# Design review: a minibinder for the pyruvate dehydrogenase E2 component

A loop methionine, flanked by a glycine and a serine, is the most distinctive residue of this site on the bacterial pyruvate dehydrogenase E2 component (dihydrolipoamide acetyltransferase).

Target sequence: MAEELRIPKIGMSATEMTLNEWMVGDGERVEVGDIIYTVETDKTTVEIEAQVAGTIRPTGVEGEVYPVGALVGTIE

Starting design, a 94-residue minibinder: SFLDIEGYLDEFEGMDDYGINVAIMDAIEDRAELIDETDEFEEFLDEFVDAFYRLAERLSPDKARAARSTLRQMEAVRDELIDDFEEMLEERRR

Computed backbone of the complex, before any changes:
Amino acid sequence: MAEELRIPKIGMSATEMTLNEWMVGDGERVEVGDIIYTVETDKTTVEIEAQVAGTIRPTGVEGEVYPVGALVGTIE
Amino acid sequence: SFLDIEGYLDEFEGMDDYGINVAIMDAIEDRAELIDETDEFEEFLDEFVDAFYRLAERLSPDKARAARSTLRQMEAVRDELIDDFEEMLEERRR
Repeated sequence: MAEELRIPKIGMSATEMTLNEWMVGDGERVEVGDIIYTVETDKTTVEIEAQVAGTIRPTGVEGEVYPVGALVGTIE
Repeated sequence: SFLDIEGYLDEFEGMDDYGINVAIMDAIEDRAELIDETDEFEEFLDEFVDAFYRLAERLSPDKARAARSTLRQMEAVRDELIDDFEEMLEERRR
């Protein structure tokens, strides 16, 4: 079963964030702890780590704003 | 006030990574509503982070990683969390 990649809840007031950059490309193998994408809050760029090993399938678009909890990819 | 750590153990084992992320952040928000001073909130954050890192030691490996991921994100944006609290406090006092 694929592991869902969702825009995290960061902070108490933010309801959306910008998906800043994918650090890995579609079809690449990732390991636990690898930085896979970044998001921008109001003040900080936050690096998101892979929680599982597998093949990454990004679906979120760099530079787009997404609500918290939006699905932006999977790791298979 | 005291965190009910045992309740979180049961809940987290039944959640996905996003669920754990939301539950941790919701716990902070719920407690923040009861705190009246910035210094008190800062102290709470330090205690909260410490308590939840200890909780993670008792979770299954996948759930522990998810919890620690949220805790690391919190630490990275600590100043923003404090700013958020101060905005909430200002709104309460209007």

The binder's helices 2 and 4 meet the target loop carrying that methionine, M12, and helix 4 also reaches the target's T41–T44 loop. All structures and effects described here are predicted by computation, and none has been checked at the bench. Each candidate is compared with the parent sequence, the best design up to that point.

## 1. V77M

Binder V77, on helix 4, rests against target I10 and T44. With methionine here, predicted affinity decreases, and valine stays. M77 keeps I10 but loses T44, while the salt bridge to target K43 shifts from binder D83 to D84 and E87. A short, branched side chain probably fits between the two target loops better than a long one.

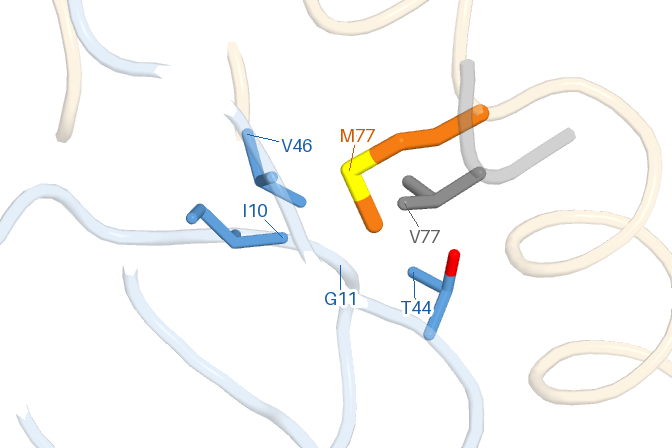
V77M near target I10, G11, T44 and V46, with the old side chain gray, the new one orange and target residues blue. Only one of the repeated predictions is pictured each time, with dashes for its possible hydrogen bonds; the text counts only contacts that most of the models share.

## 2. M25Q

On helix 2, binder M25 lies against target K9 and G11. Glutamine decreases predicted affinity and is not kept. Q25 still touches K9 and adds a hydrogen bond to its backbone, but gives up G11. The new bond apparently does not repay the loss of nonpolar cover over this loop.

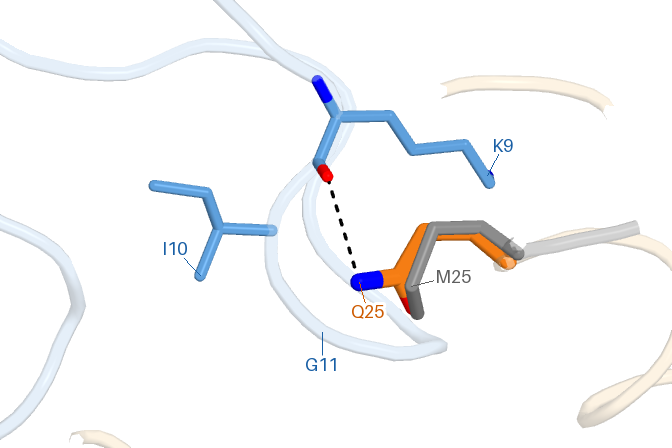
M25Q beside target K9, I10 and G11.

## 3. L81N

Binder L81, on helix 4, contacts target G11. Asparagine leaves predicted affinity about the same, so the parent sequence stands. N81 trades the G11 contact for a hydrogen bond to the target M12 backbone. Binder D84 loses its own bond to that backbone, and binder Q73 picks up target I10. These gains and losses may simply cancel.

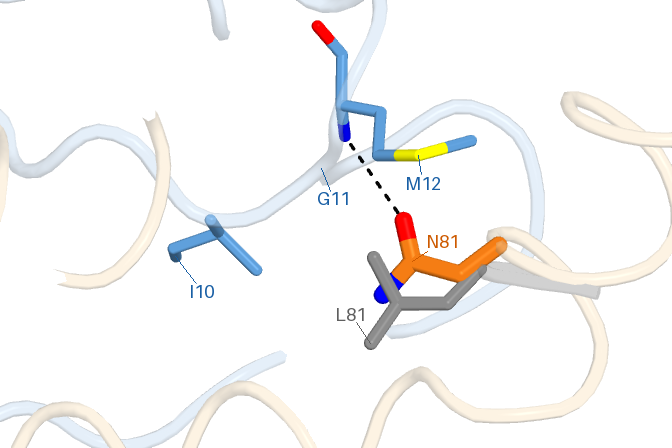
L81N with target I10, G11 and M12.

## 4. Y18Q

The binder's Y18, on helix 2, sits against target R6, V68 and G69. Predicted affinity decreases when it becomes glutamine, and tyrosine is retained. Q18 replaces that packing with a hydrogen bond to the target I7 backbone. Binder Q73 gains target I10, but the bonds from binder S69 to target Q51 and from binder D84 to the target M12 backbone disappear. A broad ring likely covers this patch better than a slender amide.

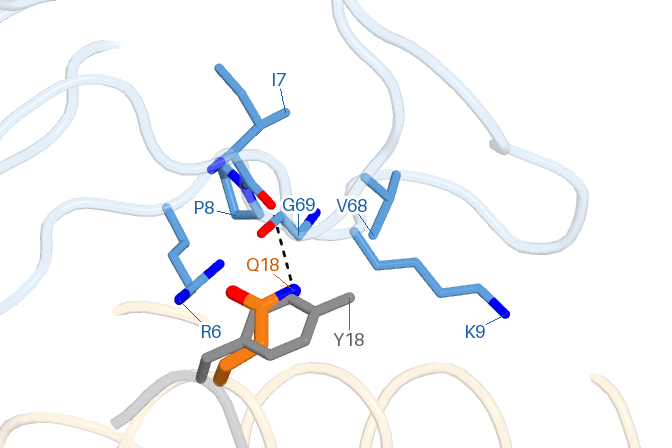
Y18Q among target R6, I7, P8, K9, V68 and G69.

## 5. D16H

Binder D16 lies in a loop, close to the like charge of target E4. Histidine decreases predicted affinity, so the edit is dropped. H16 has no lasting target contact, although binder V22 now touches target K9. Removing a repulsion might be expected to help, and the contacts do not explain the result.

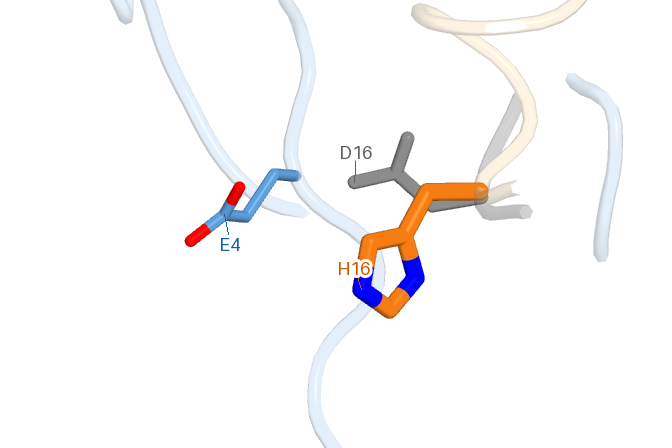
D16H near target E4.

## 6. E87D

Binder E87, on helix 4, only grazes target S13. Shortening it to aspartate leaves predicted affinity essentially unchanged, and the parent sequence keeps glutamate. D87 makes no steady contact with the target, which suggests that the original touch contributes little.

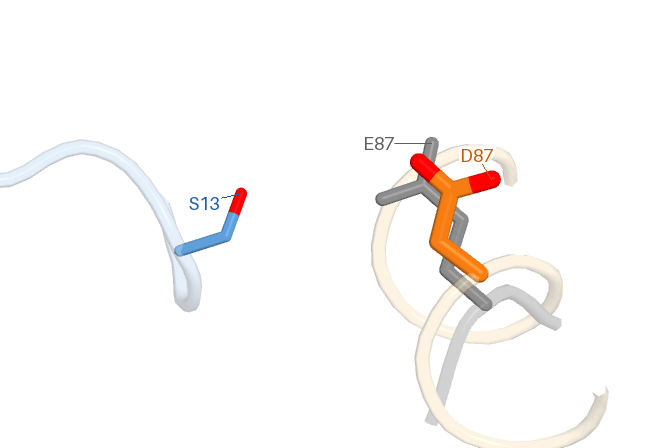
E87D near target S13.

## 7. L9R

Binder L9 belongs to helix 1 and has no consistent partner on the target. Predicted affinity holds about level with arginine, which is not adopted. R9 finds no partner either, so the added charge is probably too distant to matter.

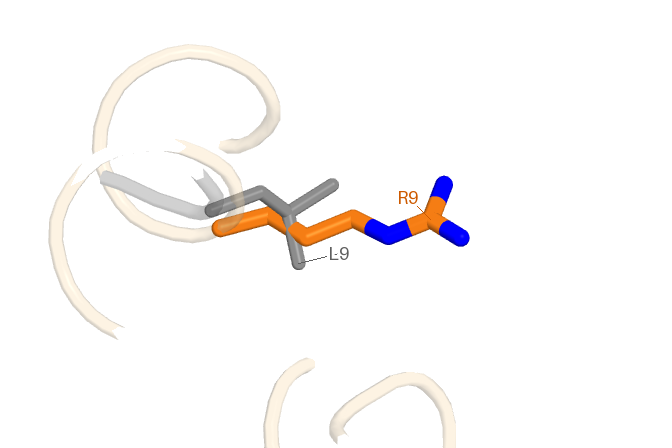
L9R, with no target residue close enough to be drawn.

## 8. V22I

On helix 2, binder V22 brushes target K9. Isoleucine brings no appreciable change in predicted affinity, and valine remains. The extra carbon lets I22 settle against K9, but binder N21 and M25 already cover that lysine, so further packing may add little.

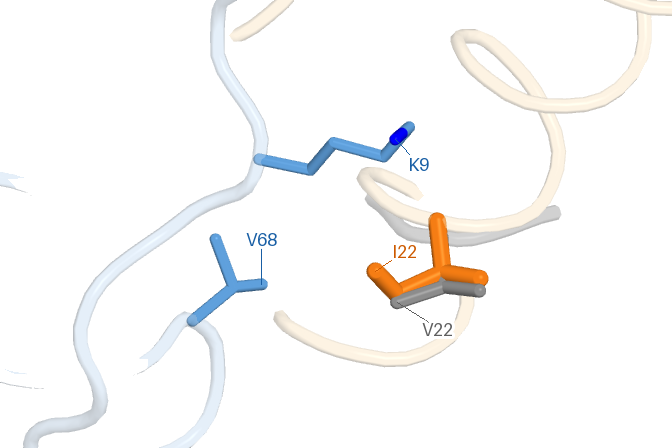
V22I with target K9 and V68.

## 9. N21M

Binder N21, on helix 2, nestles against target P8 and K9 and hydrogen-bonds to the K9 backbone. Methionine causes a large decrease in predicted affinity and is discarded. M21 keeps only P8. Across the interface, target T44 loses its contact with binder V77, and its hydrogen bond with binder E80 gives way to simple packing. Methionine cannot replace the amide's backbone bond, and losing that anchor may disturb how both helices sit.

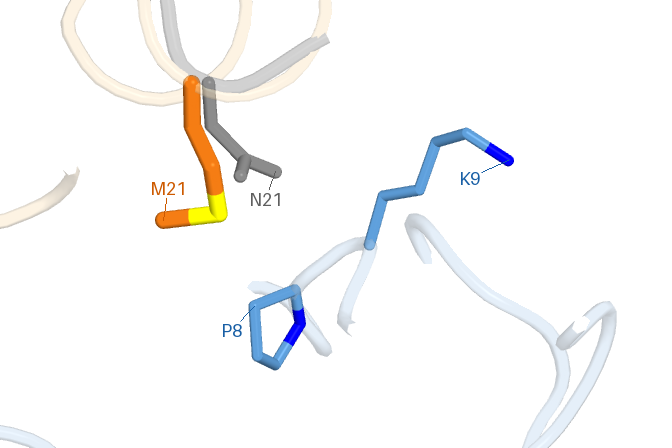
N21M beside target P8 and K9.

## 10. I28L

Binder I28, on helix 2, makes only glancing contact with target M12. With leucine, predicted affinity increases, and this candidate becomes the parent sequence. L28 now packs against M12, though the salt bridge from binder E29 to target K9 and the hydrogen bond from binder S69 to target Q51 are lost. Moving the side-chain branch one carbon outward probably gives the methionine a closer nonpolar fit without adding bulk.

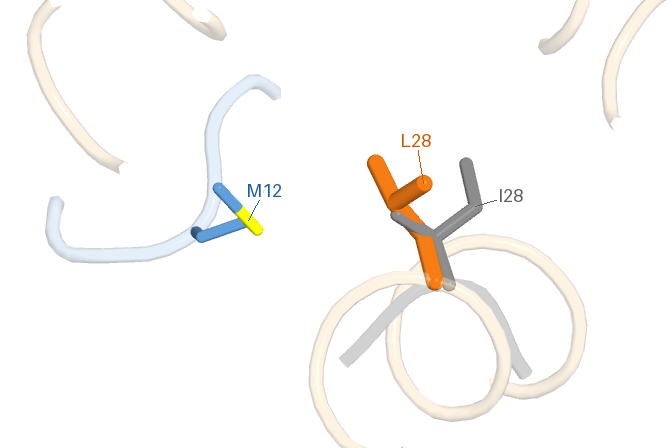
I28L next to target M12.

## 11. D17T

Binder D17, on helix 2, places its negative charge near that of target E3. Predicted affinity increases with threonine, and the edit joins I28L in the parent sequence. T17 hydrogen-bonds to E3 and touches target Q51. The binder A66 backbone also bonds to Q51, and binder E29 regains its salt bridge with target K9. The likely benefit is that a neutral hydroxyl turns a repulsion into a hydrogen bond.

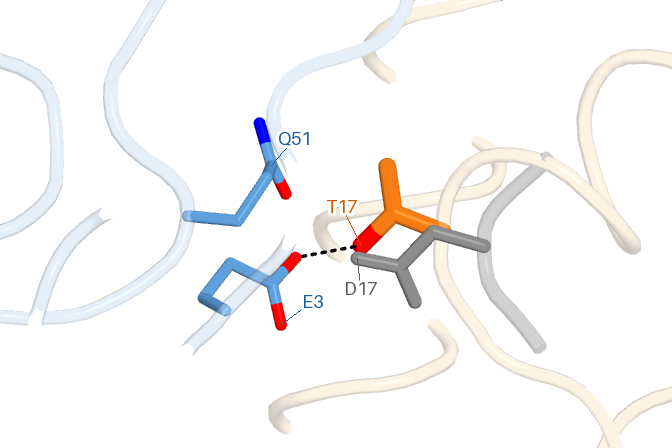
D17T with target E3 and Q51.

## 12. D84E

On helix 4, binder D84 touches target M12 and hydrogen-bonds to its backbone and to target S13. Predicted affinity is much the same with glutamate, so aspartate stays. E84 preserves those interactions, adds packing against target G11 and S13, and bonds to the S13 backbone. Binder D26 also pairs with target K9, and binder Q73 reaches target I10. The cost of ordering a longer side chain may offset the richer network.

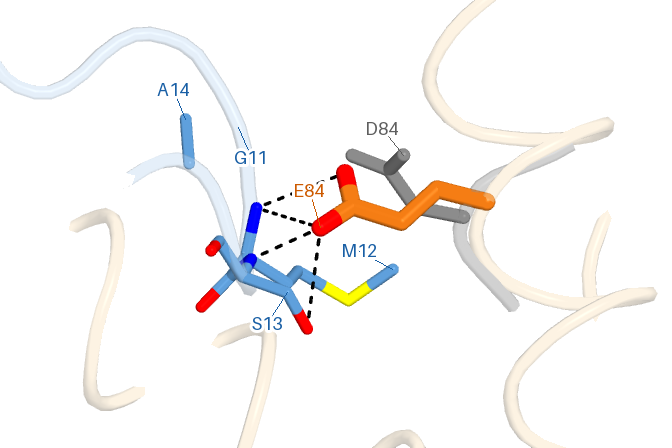
D84E alongside target G11, M12, S13 and A14.

## 13. I20T

Although it is on helix 2, binder I20 has no sustained contact with the target. Threonine leaves predicted affinity about where it was and is not carried forward. T20 is equally uninvolved, so this position seems to contribute little directly to the interface.

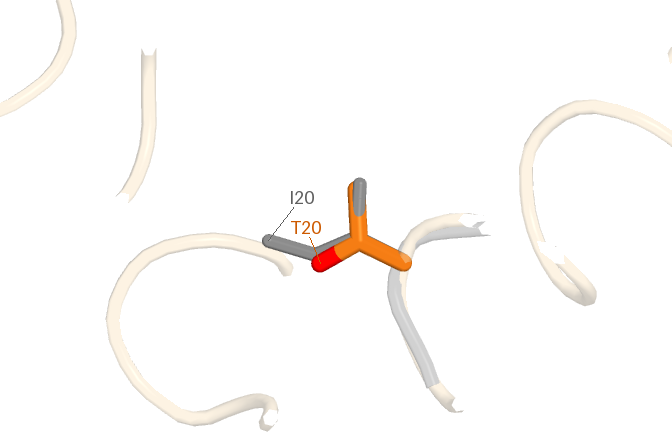
I20T, with no target residue near enough to show.

## 14. E37S

Binder E37 occupies a loop and does not engage the target. With serine, predicted affinity is effectively unchanged, and the parent sequence stands. S37 gains no contact, and the charge removed is probably too remote to affect the site.

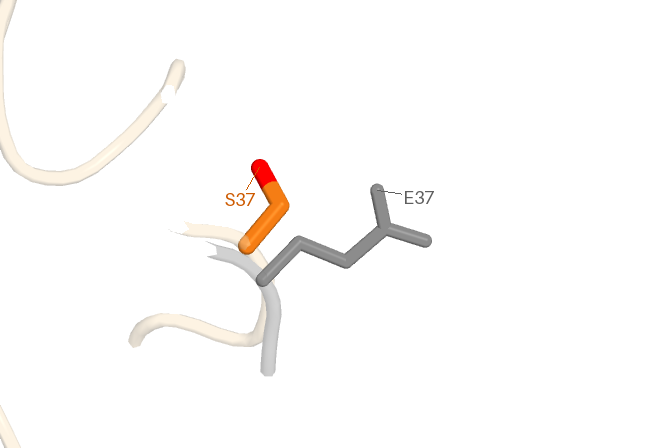
E37S, with no target residue within drawing range.

## 15. N21Q

This edit lengthens binder N21, the partner of target P8, K9 and the K9 backbone, by one carbon. Predicted affinity decreases, and asparagine is kept. Q21 retains both the packing and the backbone bond. Binder D26 gains a salt bridge with target K9 and binder S69 a bond to target Q51, but binder Y18 loses target V68. The longer amide may reach the same partners only by nudging its neighbours out of place.

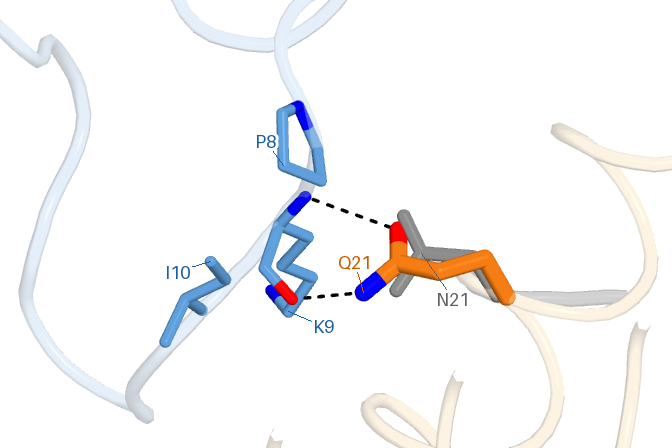
N21Q beside target P8, K9 and I10.

## 16. I5V

Binder I5, on helix 1, has no stable contact with the target. Trimming it to valine makes no real difference to predicted affinity, and isoleucine remains. V5 also stays clear of the target, which presumably explains the indifference.

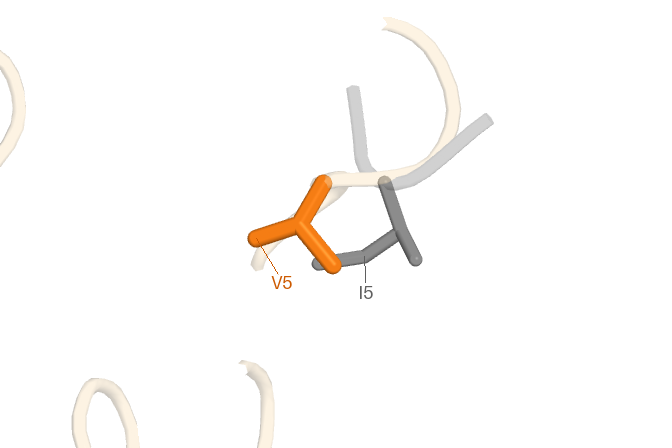
I5V, with no target residue close enough to appear.

## 17. N21Y

Here tyrosine replaces binder N21, which contacts target P8 and K9 and bonds to the K9 backbone. Predicted affinity decreases sharply, and the edit is rejected. Y21 keeps those interactions, but binder M25 loses target K9 and G11. Target Q51 bonds to binder S69 instead of the A66 backbone, and binder D84 and E87 gain salt bridges to target K43. The ring probably props helix 2 away from the loop. Together with methionine and glutamine, it suggests that a backbone bond is not enough and that the side chain must also be compact.

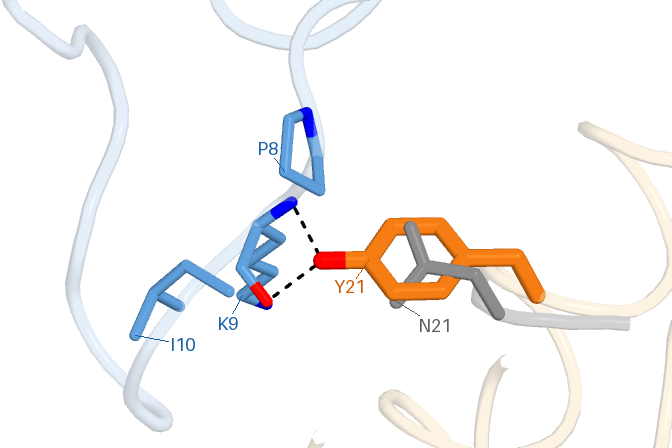
N21Y beside target P8, K9 and I10.

## The resulting design and what the target favors

The best design carries I28L and D17T. Its predicted affinity shows a large increase over the starting design, and its interface is modelled with confidence.

Final sequence: SFLDIEGYLDEFEGMDTYGINVAIMDALEDRAELIDETDEFEEFLDEFVDAFYRLAERLSPDKARAARSTLRQMEAVRDELIDDFEEMLEERRR

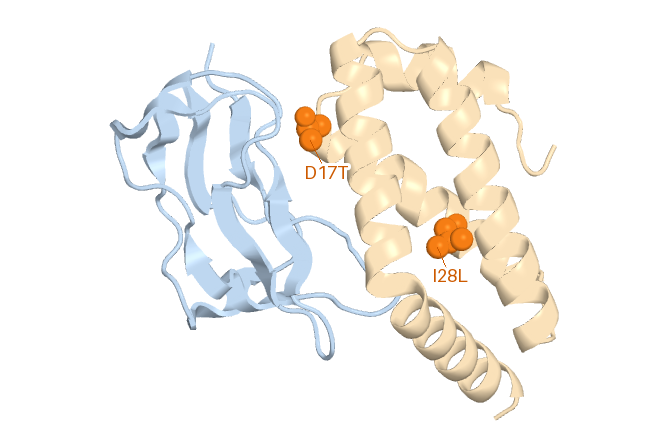
The whole final complex, with the target pale blue, the binder pale orange and the side chains changed by D17T and I28L as orange spheres.

The predictions favor a close, largely nonpolar fit around target M12, with leucine at binder position 28 alongside F41 and M88. Along the target's P8–G11 stretch, they favor a compact amide at binder position 21 that bonds to the K9 backbone, and methionine over glutamine at 25. Binder position 18 suits an aromatic ring against target R6, V68 and G69, while position 77 suits a short, branched side chain against target I10 and T44. Opposite target E3, binder position 17 does better with a neutral hydroxyl than with an acid.

On helix 4, binder positions 81 and 84 tolerate asparagine and glutamate respectively, without gain. The polar links from binder R72 to target E49, and from binder E80 and D83 to the target's T41–T44 loop, persist in the model, though no edit tests them directly.

The predictions argue most strongly against larger side chains at binder position 21. They also disfavor lengthening position 77, trading the packing at 18 or 25 for a hydrogen bond, and placing histidine at 16, even though that removes a like-charge pairing. Edits away from the interface bring no predicted benefit, and extra contacts alone do not ensure one.